User: What surface does the binder cover on this target, a (2Fe-2S)-binding protein from Solimonas?

The target sequence is: MSTEANAAAAATFTPVLKLADLPANTKKAVQVGARCILVCNNNDKLFAISNVCSHNEKPLERGRMGNGWIACPVHGARFDLATGAALNLPAKLPVATYEVRVSGDDIEVLV

The starting design, a 65-residue minibinder, is: SLEEWEEVDESELEELTEEEKEVQREEFSELLEEDDEPLGFLERNGHQYNVFKRKDGRLLKIRVD

Modelled complex:
Amino acid sequence: MSTEANAAAAATFTPVLKLADLPANTKKAVQVGARCILVCNNNDKLFAISNVCSHNEKPLERGRMGNGWIACPVHGARFDLATGAALNLPAKLPVATYEVRVSGDDIEVLV
Amino acid sequence: SLEEWEEVDESELEELTEEEKEVQREEFSELLEEDDEPLGFLERNGHQYNVFKRKDGRLLKIRVD
């Protein structure tokens, strides 16, 4: 029976970075399967979002962060780190977000 | 293409980081002269723009929305 392929494995926390390698107000792109995920440390709070700007598909990883947001470096579209919501034009659609936690020395992302 | 923009004061623009400037020089390289300086992003009349400064002091814009 091939129904398990349609039911996809349950999401699991996957280790992606060492916590020590992501100091406050830094970010790092990681590849988890087919997903390019940007893990952000914003004022000692961790977030994980798609690394792909919803406006132009360019990476977000070289963009600046403010308090609770990240800006695409090309055209300045900002996204809320917690929700992925587009905060200003030219972006209109959100970016995907992922649950993140610290487990021991690791940052893990739910994928 | 880039167009002159005479009605904007540079103080209206939030300063870009050096990394943002580097990215924009790469992304807009076909439109920019070597000495053009990325200045920022600006919304005007419901449209979004990237703004650049040319060596002679002119401000230039491109609509991006």
């Amino acid at each position: 029976m091939s129904t398990e392929a349609n039911a996809a494995a349950a999401a699991t926390f996957t280790p992606v970075l060492k916590l020590a390698d992501l100091p406050a107000n830094t970010k790092k792109a990681v590849q988890v399967g087919a997903r390019c995920i940007l893990v952000c440390n914003n004022n000692d709070k961790l977030f994980a979002i798609s690394n792909v700007c919803s406006h132009n598909e360019k990476p977000l990883e070289r963009g600046r962060m403010g308090n609770g947001w990240i800006a695409c470096p090309v055209h300045g579209a900002r996204f809320d780190l917690a929700t992925g919501a587009a905060l200003n034009l030219p972006a209109k659609l959100p970016v995907a977000t992922y649950e993140v936690r610290v487990s021991g020395d690791d940052i893990e992302v739910l994928v | 293409s880039l167009e002159e923009w005479e009605e904007v004061d540079e103080s209206e623009l939030e300063e870009l980081t050096e990394e943002e400037k580097e990215v924009q020089r790469e992304e807009f390289s076909e439109l920019l002269e070597e000495d053009d300086e990325p200045l920022g992003f600006l919304e005007r009349n419901g449209h979004q723009y990237n703004v650049f400064k040319r060596k002679d002091g002119r401000l230039l814009k491109i609509r991006v929305d």

Reply: It covers a patch made mostly of loops. The target offers positive charges at Lys58, Arg62, Arg64 and Arg78, a stretch running through Pro73, Val74, His75 and Gly76, and a nonpolar pair, Leu89 and Pro90. The structures and binding effects here are all computed estimates, and only experiments could confirm them.

User: Each trial changes one binder residue in the working design, the best so far. Glu19, in the first helix, packs against the target's Arg62 and forms a salt bridge with it. Does Glu19→Gln gain or lose affinity?

Reply: It is predicted to lose affinity. No reliable pose emerges, probably because glutamine keeps the shape but drops the charge that attracts arginine.

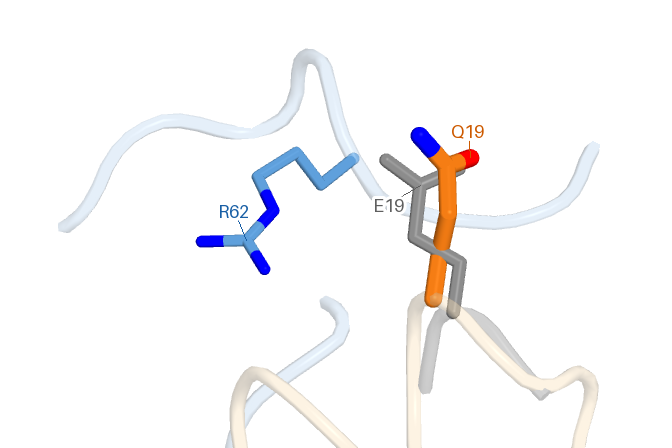
Glu19→Gln beside the target's Arg62, with the old side chain gray, the new one orange and target residues blue. Dashes in these pictures mark polar contacts in a single prediction; the text follows the consensus of the predictions, so the two can differ.

User: Phe41, in the first strand, rests on the target's Val74, His75 and Gly76. What does Phe41→Leu do to binding?

Reply: Predicted binding becomes weaker. Leucine only grazes the target's Arg64 and Gly76, and neighboring contacts rearrange. A flat ring likely covers this stretch better than a branched chain.

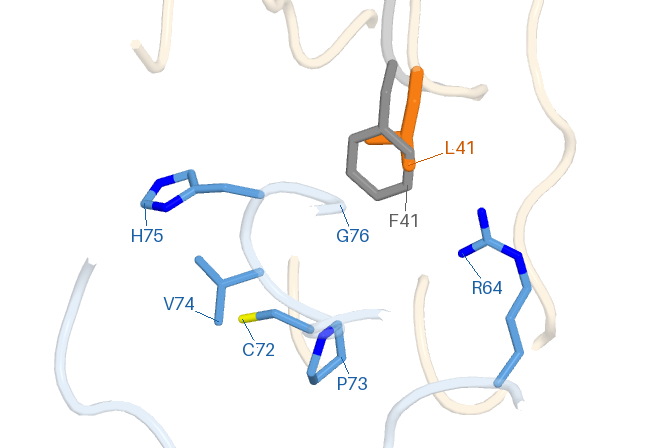
Phe41→Leu with the target's Arg64 and Cys72 through Gly76.

User: Phe28, in the first helix, lies against the target's Val74. Tighter or looser after Phe28→Asp?

Reply: Much looser, by prediction, with no convincing placement of the binder. A small, charged group is presumably a poor substitute for a ring against valine.

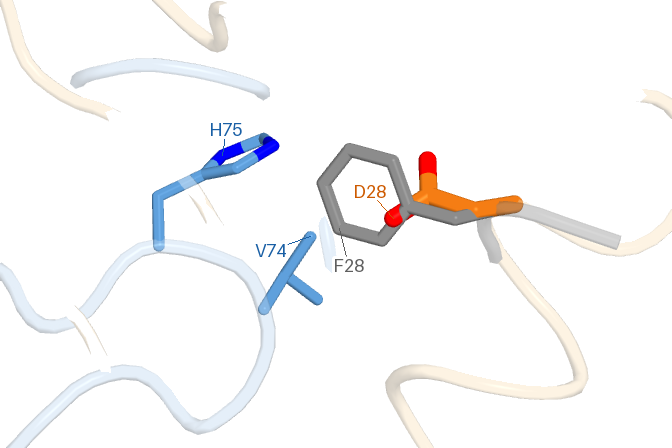
Phe28→Asp with the target's Val74 and His75.

User: Glu27, next door, touches the target's Lys58 and Val74 and forms a salt bridge with the lysine. Does affinity rise or fall with Glu27→Asp?

Reply: Predicted affinity falls. Aspartate keeps those contacts, although the binder's Asn50 slips off the target's His75. The shorter side chain may maintain the bridge only at some cost to the surrounding fit.

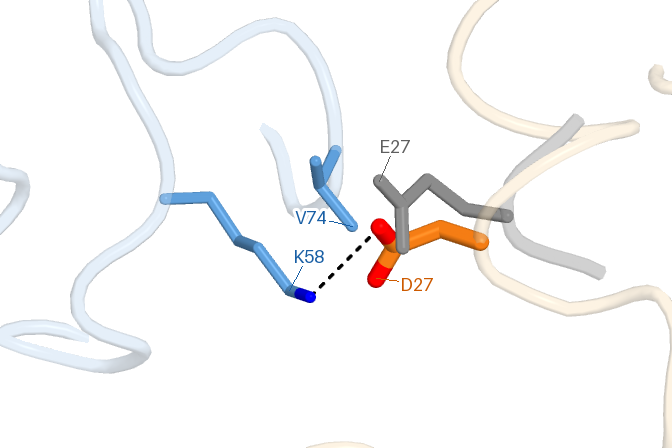
Glu27→Asp with the target's Lys58 and Val74.

User: Back to Phe41, over the target's Val74, His75 and Gly76. What consequence does Phe41→Tyr have?

Reply: Computed binding becomes stronger, and the change enters the working design. Tyrosine packs on the target's His75 and Gly76. The binder's Gln24 gains a hydrogen bond to the backbone of the target's Val74, while its Asp65 leaves the target's Pro90. The hydroxyl has no evident partner, so the benefit may come from how the ring settles.

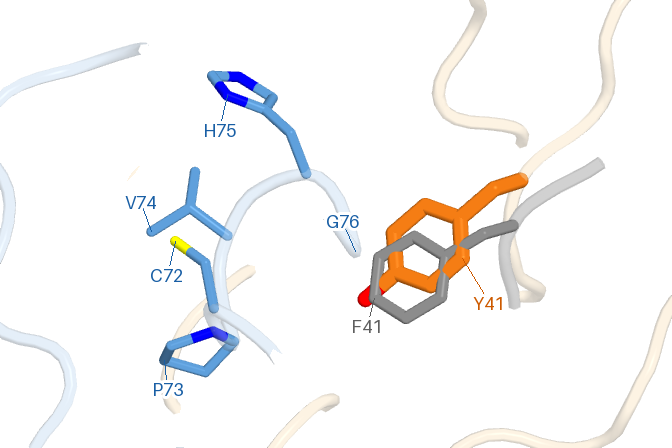
Phe41→Tyr with the target's Cys72 through Gly76.

User: Gln48, in the second strand, sits against the target's Leu89 and Pro90. Is binding tighter or looser with Gln48→Tyr?

Reply: Looser, as modelled, so glutamine stays. Tyrosine touches the same residues and adds no partner; the contacts do not explain the loss.

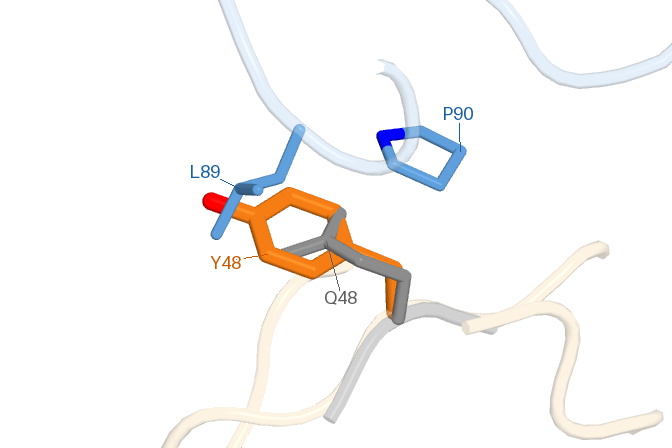
Gln48→Tyr with the target's Leu89 and Pro90.

User: Gln24, in the first helix, now hydrogen-bonds to the target's backbone at Pro73 and Val74. Tell me whether Gln24→Met gains or loses affinity.

Reply: It loses predicted affinity. Methionine merely brushes those residues, though the binder's Val23 picks up contact with the target's Val74. The likely cost is the amide, since methionine cannot donate a side-chain hydrogen bond.

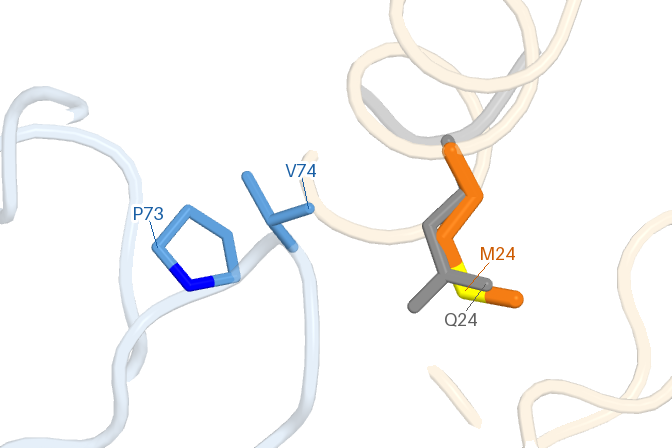
Gln24→Met with the target's Pro73 and Val74.

User: Glu27 still pairs with the target's Lys58 and touches its Val74. How does Glu27→Lys affect binding?

Reply: Binding is expected to become much weaker. The complex has no dependable arrangement, plausibly because two positive charges now face each other.

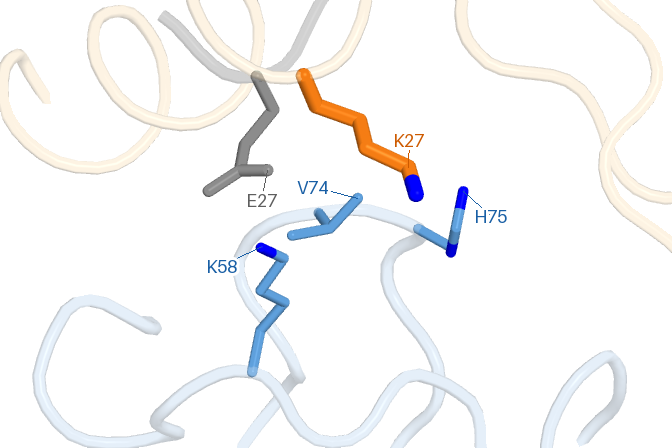
Glu27→Lys with the target's Lys58, Val74 and His75.

User: Glu15, in the loop before the first helix, hydrogen-bonds through its backbone to the target's Arg64. Tighter or looser after Glu15→Gln?

Reply: Far looser in the prediction. Glutamine hardly reaches that arginine, although the binder's Glu20 gains a hydrogen bond to the arginine's backbone and its Asp65 returns to the target's Pro90. Glutamine could make the same backbone bond as glutamate, so perhaps the negative charge helps hold the loop near this positive patch.

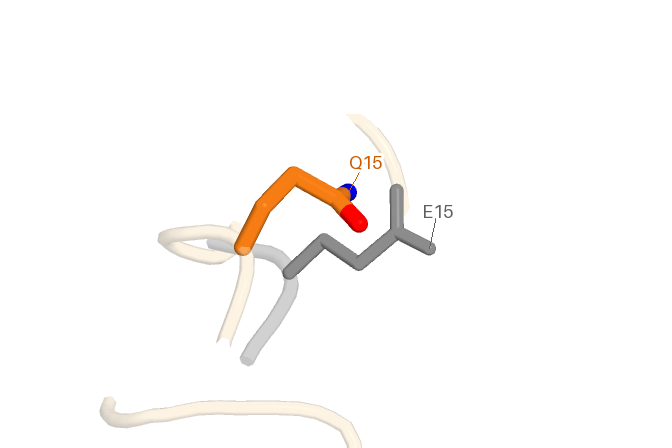
Glu15→Gln, with no target residue close enough to be drawn.

User: Tyr41 covers the target's His75 and Gly76. Does Tyr41→Asn gain or lose affinity?

Reply: It loses a great deal of computed affinity, and the binder's position becomes uncertain. A small amide probably cannot replace the ring's broad face.

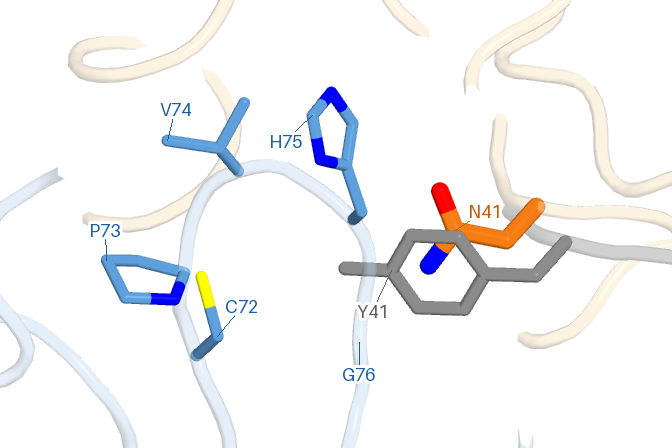
Tyr41→Asn with the target's Cys72 through Gly76.

User: Glu26, in the first helix, forms a salt bridge with the target's Arg62. What follows from Glu26→Pro?

Reply: Predicted binding becomes far weaker, without a trustworthy pose. Proline removes the charge and tends to disrupt helices; either could be responsible.

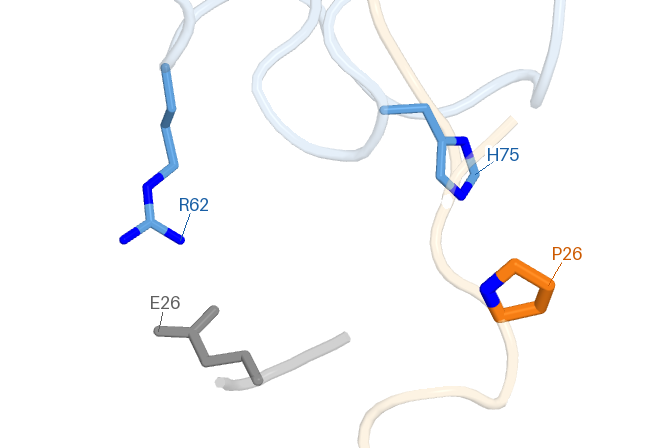
Glu26→Pro laid onto the working design's pose, with the target's Arg62 and His75.

User: Take Tyr41 again, on the target's His75 and Gly76. Does Tyr41→Val tighten or loosen binding?

Reply: It is predicted to loosen it greatly. Valine touches both residues, and some packing appears elsewhere, but the binder's Glu15 and Thr17 lose the target's Arg64, and its Val64 loses a backbone hydrogen bond to the target's His55. Together with leucine and asparagine, this suggests that an aromatic ring here helps seat the wider interface.

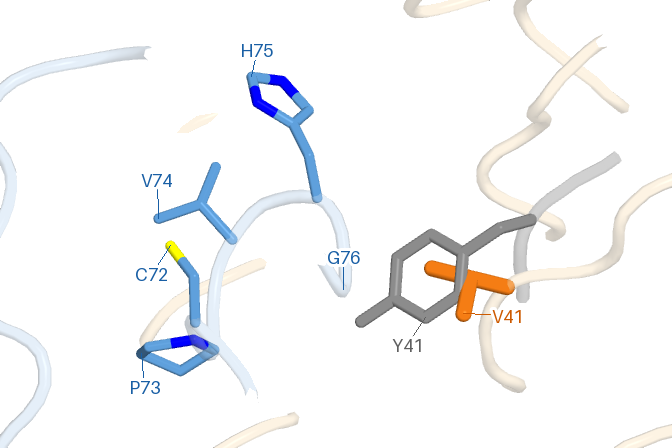
Tyr41→Val with the target's Cys72 through Gly76.

User: Gln24 retains its hydrogen bonds to the target's backbone at Pro73 and Val74. Is affinity gained or lost with Gln24→Phe?

Reply: Much is lost, according to the prediction, and no clear binding mode remains. Like methionine, phenylalanine cannot supply those bonds, and its rigid bulk may also crowd the site.

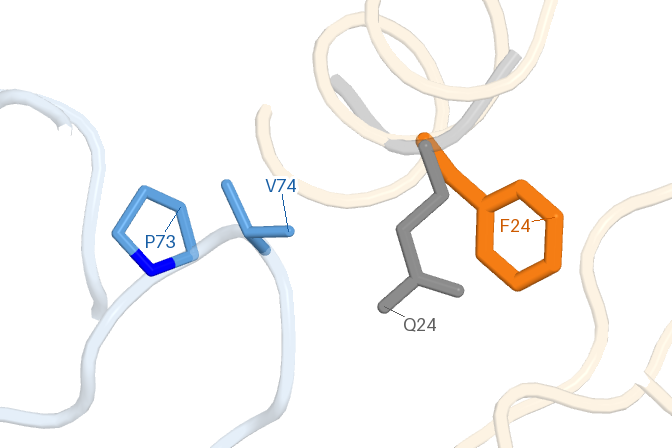
Gln24→Phe with the target's Pro73 and Val74.

User: Gln48 still packs against the target's Leu89 and Pro90. What consequence does Gln48→Trp have for binding?

Reply: Modelled binding becomes stronger, so Trp48 joins Tyr41 in the working design. Tryptophan keeps both contacts, reaches the target's Asn88 and hydrogen-bonds to the backbone of its His75. The binder's Phe28 also gains packing on that histidine, and its Asp65 regains the target's Pro90. The indole seems to combine broad coverage with a well-placed NH donor, which tyrosine does not achieve here.

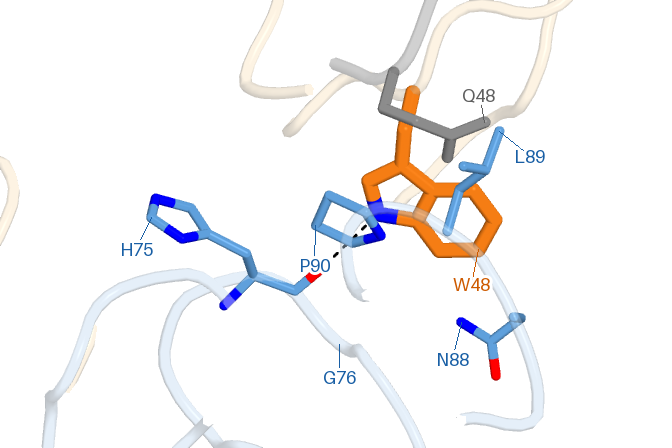
Gln48→Trp with the target's His75, Gly76, Asn88, Leu89 and Pro90.

User: In this working design, Glu26 still bridges to the target's Arg62. Tighter or looser when Glu26→Pro is tried here?

Reply: Much looser again, as computed, with the pose unresolved. The added tryptophan apparently cannot offset a lost charge and a possibly distorted helix.

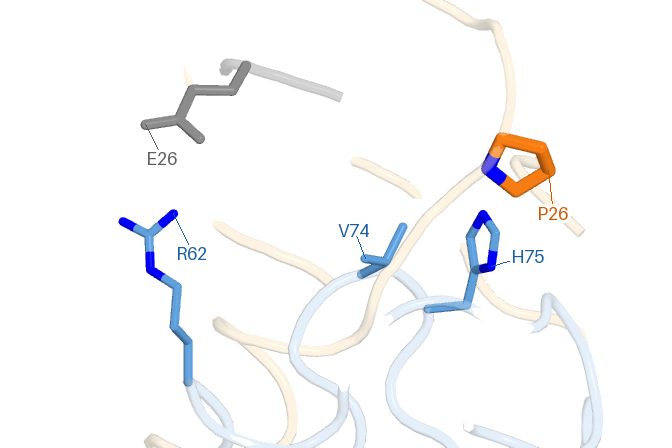
Glu26→Pro laid onto the working design's pose, with the target's Arg62, Val74 and His75.

User: Glu20, in the first helix, forms a salt bridge with the target's Arg64 and packs on its Pro73. Does Glu20→Lys gain or lose affinity?

Reply: Predicted affinity drops sharply, and the binder finds no assured position. Lysine likely turns attraction into repulsion beside the target's arginines.

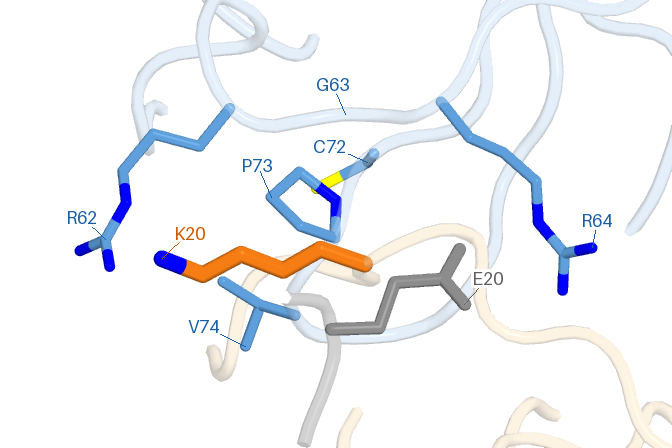
Glu20→Lys laid onto the working design's pose, with the target's Arg62, Arg64, Pro73 and Val74.

User: Phe28 now rests on the target's His75. What does Phe28→Trp do to binding?

Reply: Binding is predicted to become much weaker. Tryptophan still touches that histidine, so the contacts offer no explanation. Given the aspartate result, the site may need a nonpolar ring close to phenylalanine's size.

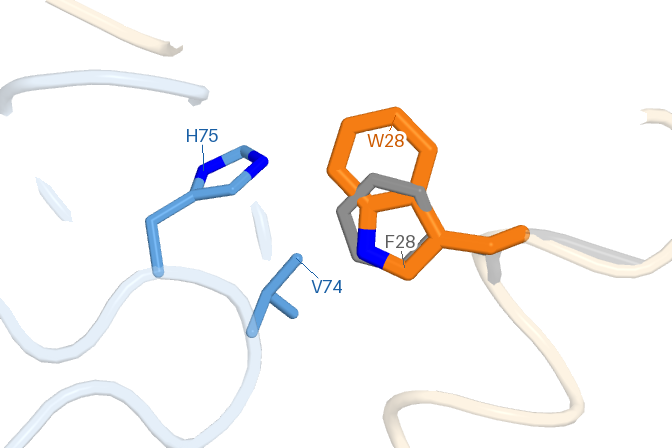
Phe28→Trp with the target's Val74 and His75.

User: Glu14, in the loop before the first helix, forms salt bridges with the target's Arg64 and Arg78. Tighter or looser after Glu14→Ala?

Reply: Looser, the prediction says. Alanine makes no lasting contact with the target, presumably lacking both the reach and the charge to engage either arginine.

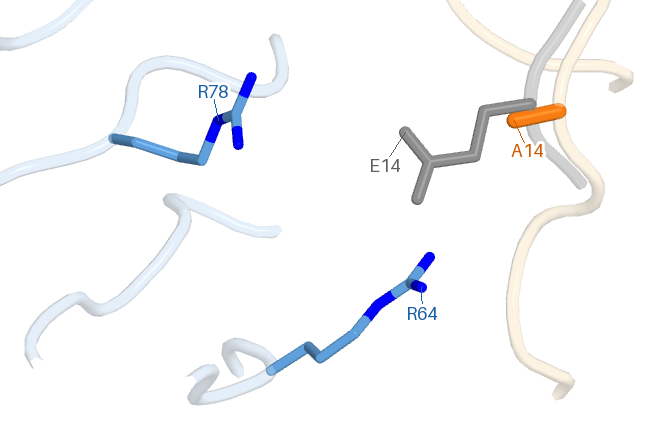
Glu14→Ala with the target's Arg64 and Arg78.

User: Gln24 hydrogen-bonds to the target's backbone at Pro73 and Val74, and now also packs on that valine. Does affinity rise or fall with Gln24→Tyr?

Reply: Computed affinity falls steeply, and no credible pose appears. Tyrosine can donate a hydrogen bond, but its hydroxyl sits beyond a bulky ring, probably in the wrong place to stand in for the amide.

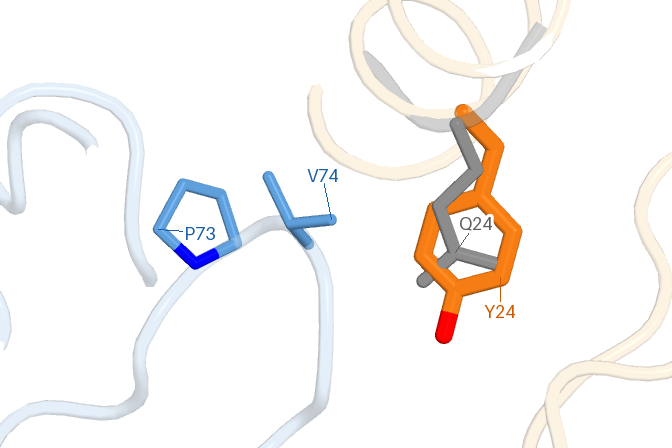
Gln24→Tyr with the target's Pro73 and Val74.

User: Which design is best overall?

Reply: The one carrying Phe41→Tyr and Gln48→Trp. It is predicted to bind far better than the starting design, and its interface is modelled with confidence.

Its sequence is: SLEEWEEVDESELEELTEEEKEVQREEFSELLEEDDEPLGYLERNGHWYNVFKRKDGRLLKIRVD

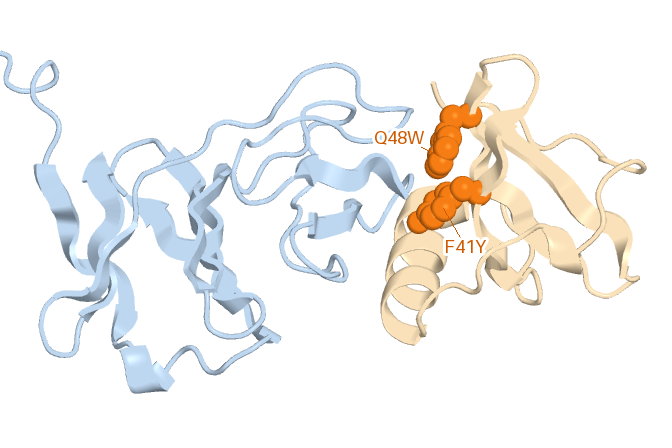
The whole final complex, with the target pale blue, the binder pale orange and the changed side chains, Tyr41 and Trp48, as orange spheres.

User: What does this target want from a binder?

Reply: The predictions favor an acidic face against the target's positive charges: binder glutamates at 14, 15 and 20 near Arg64, with Glu14 also reaching Arg78, at 19 and 26 for Arg62, and at 27 for Lys58. The binder's Glu22 also pairs with the target's Arg62, but no trial tests it.

Around the target's Pro73 through Gly76, they favor the binder's Gln24 for hydrogen bonds to the backbone, Phe28 for packing on His75, and an aromatic ring at 41, preferably tyrosine. At binder position 48, they favor tryptophan, which links the backbone of the target's His75 with its Asn88, Leu89 and Pro90.

They argue against neutralizing or reversing the acidic charges, shortening Glu27, putting proline at 26, replacing the amide at 24 with a nonpolar or aromatic group, or giving up the ring at 28 or 41. Bulk alone is no guide: tryptophan improves predicted binding at 48 and sharply weakens it at 28.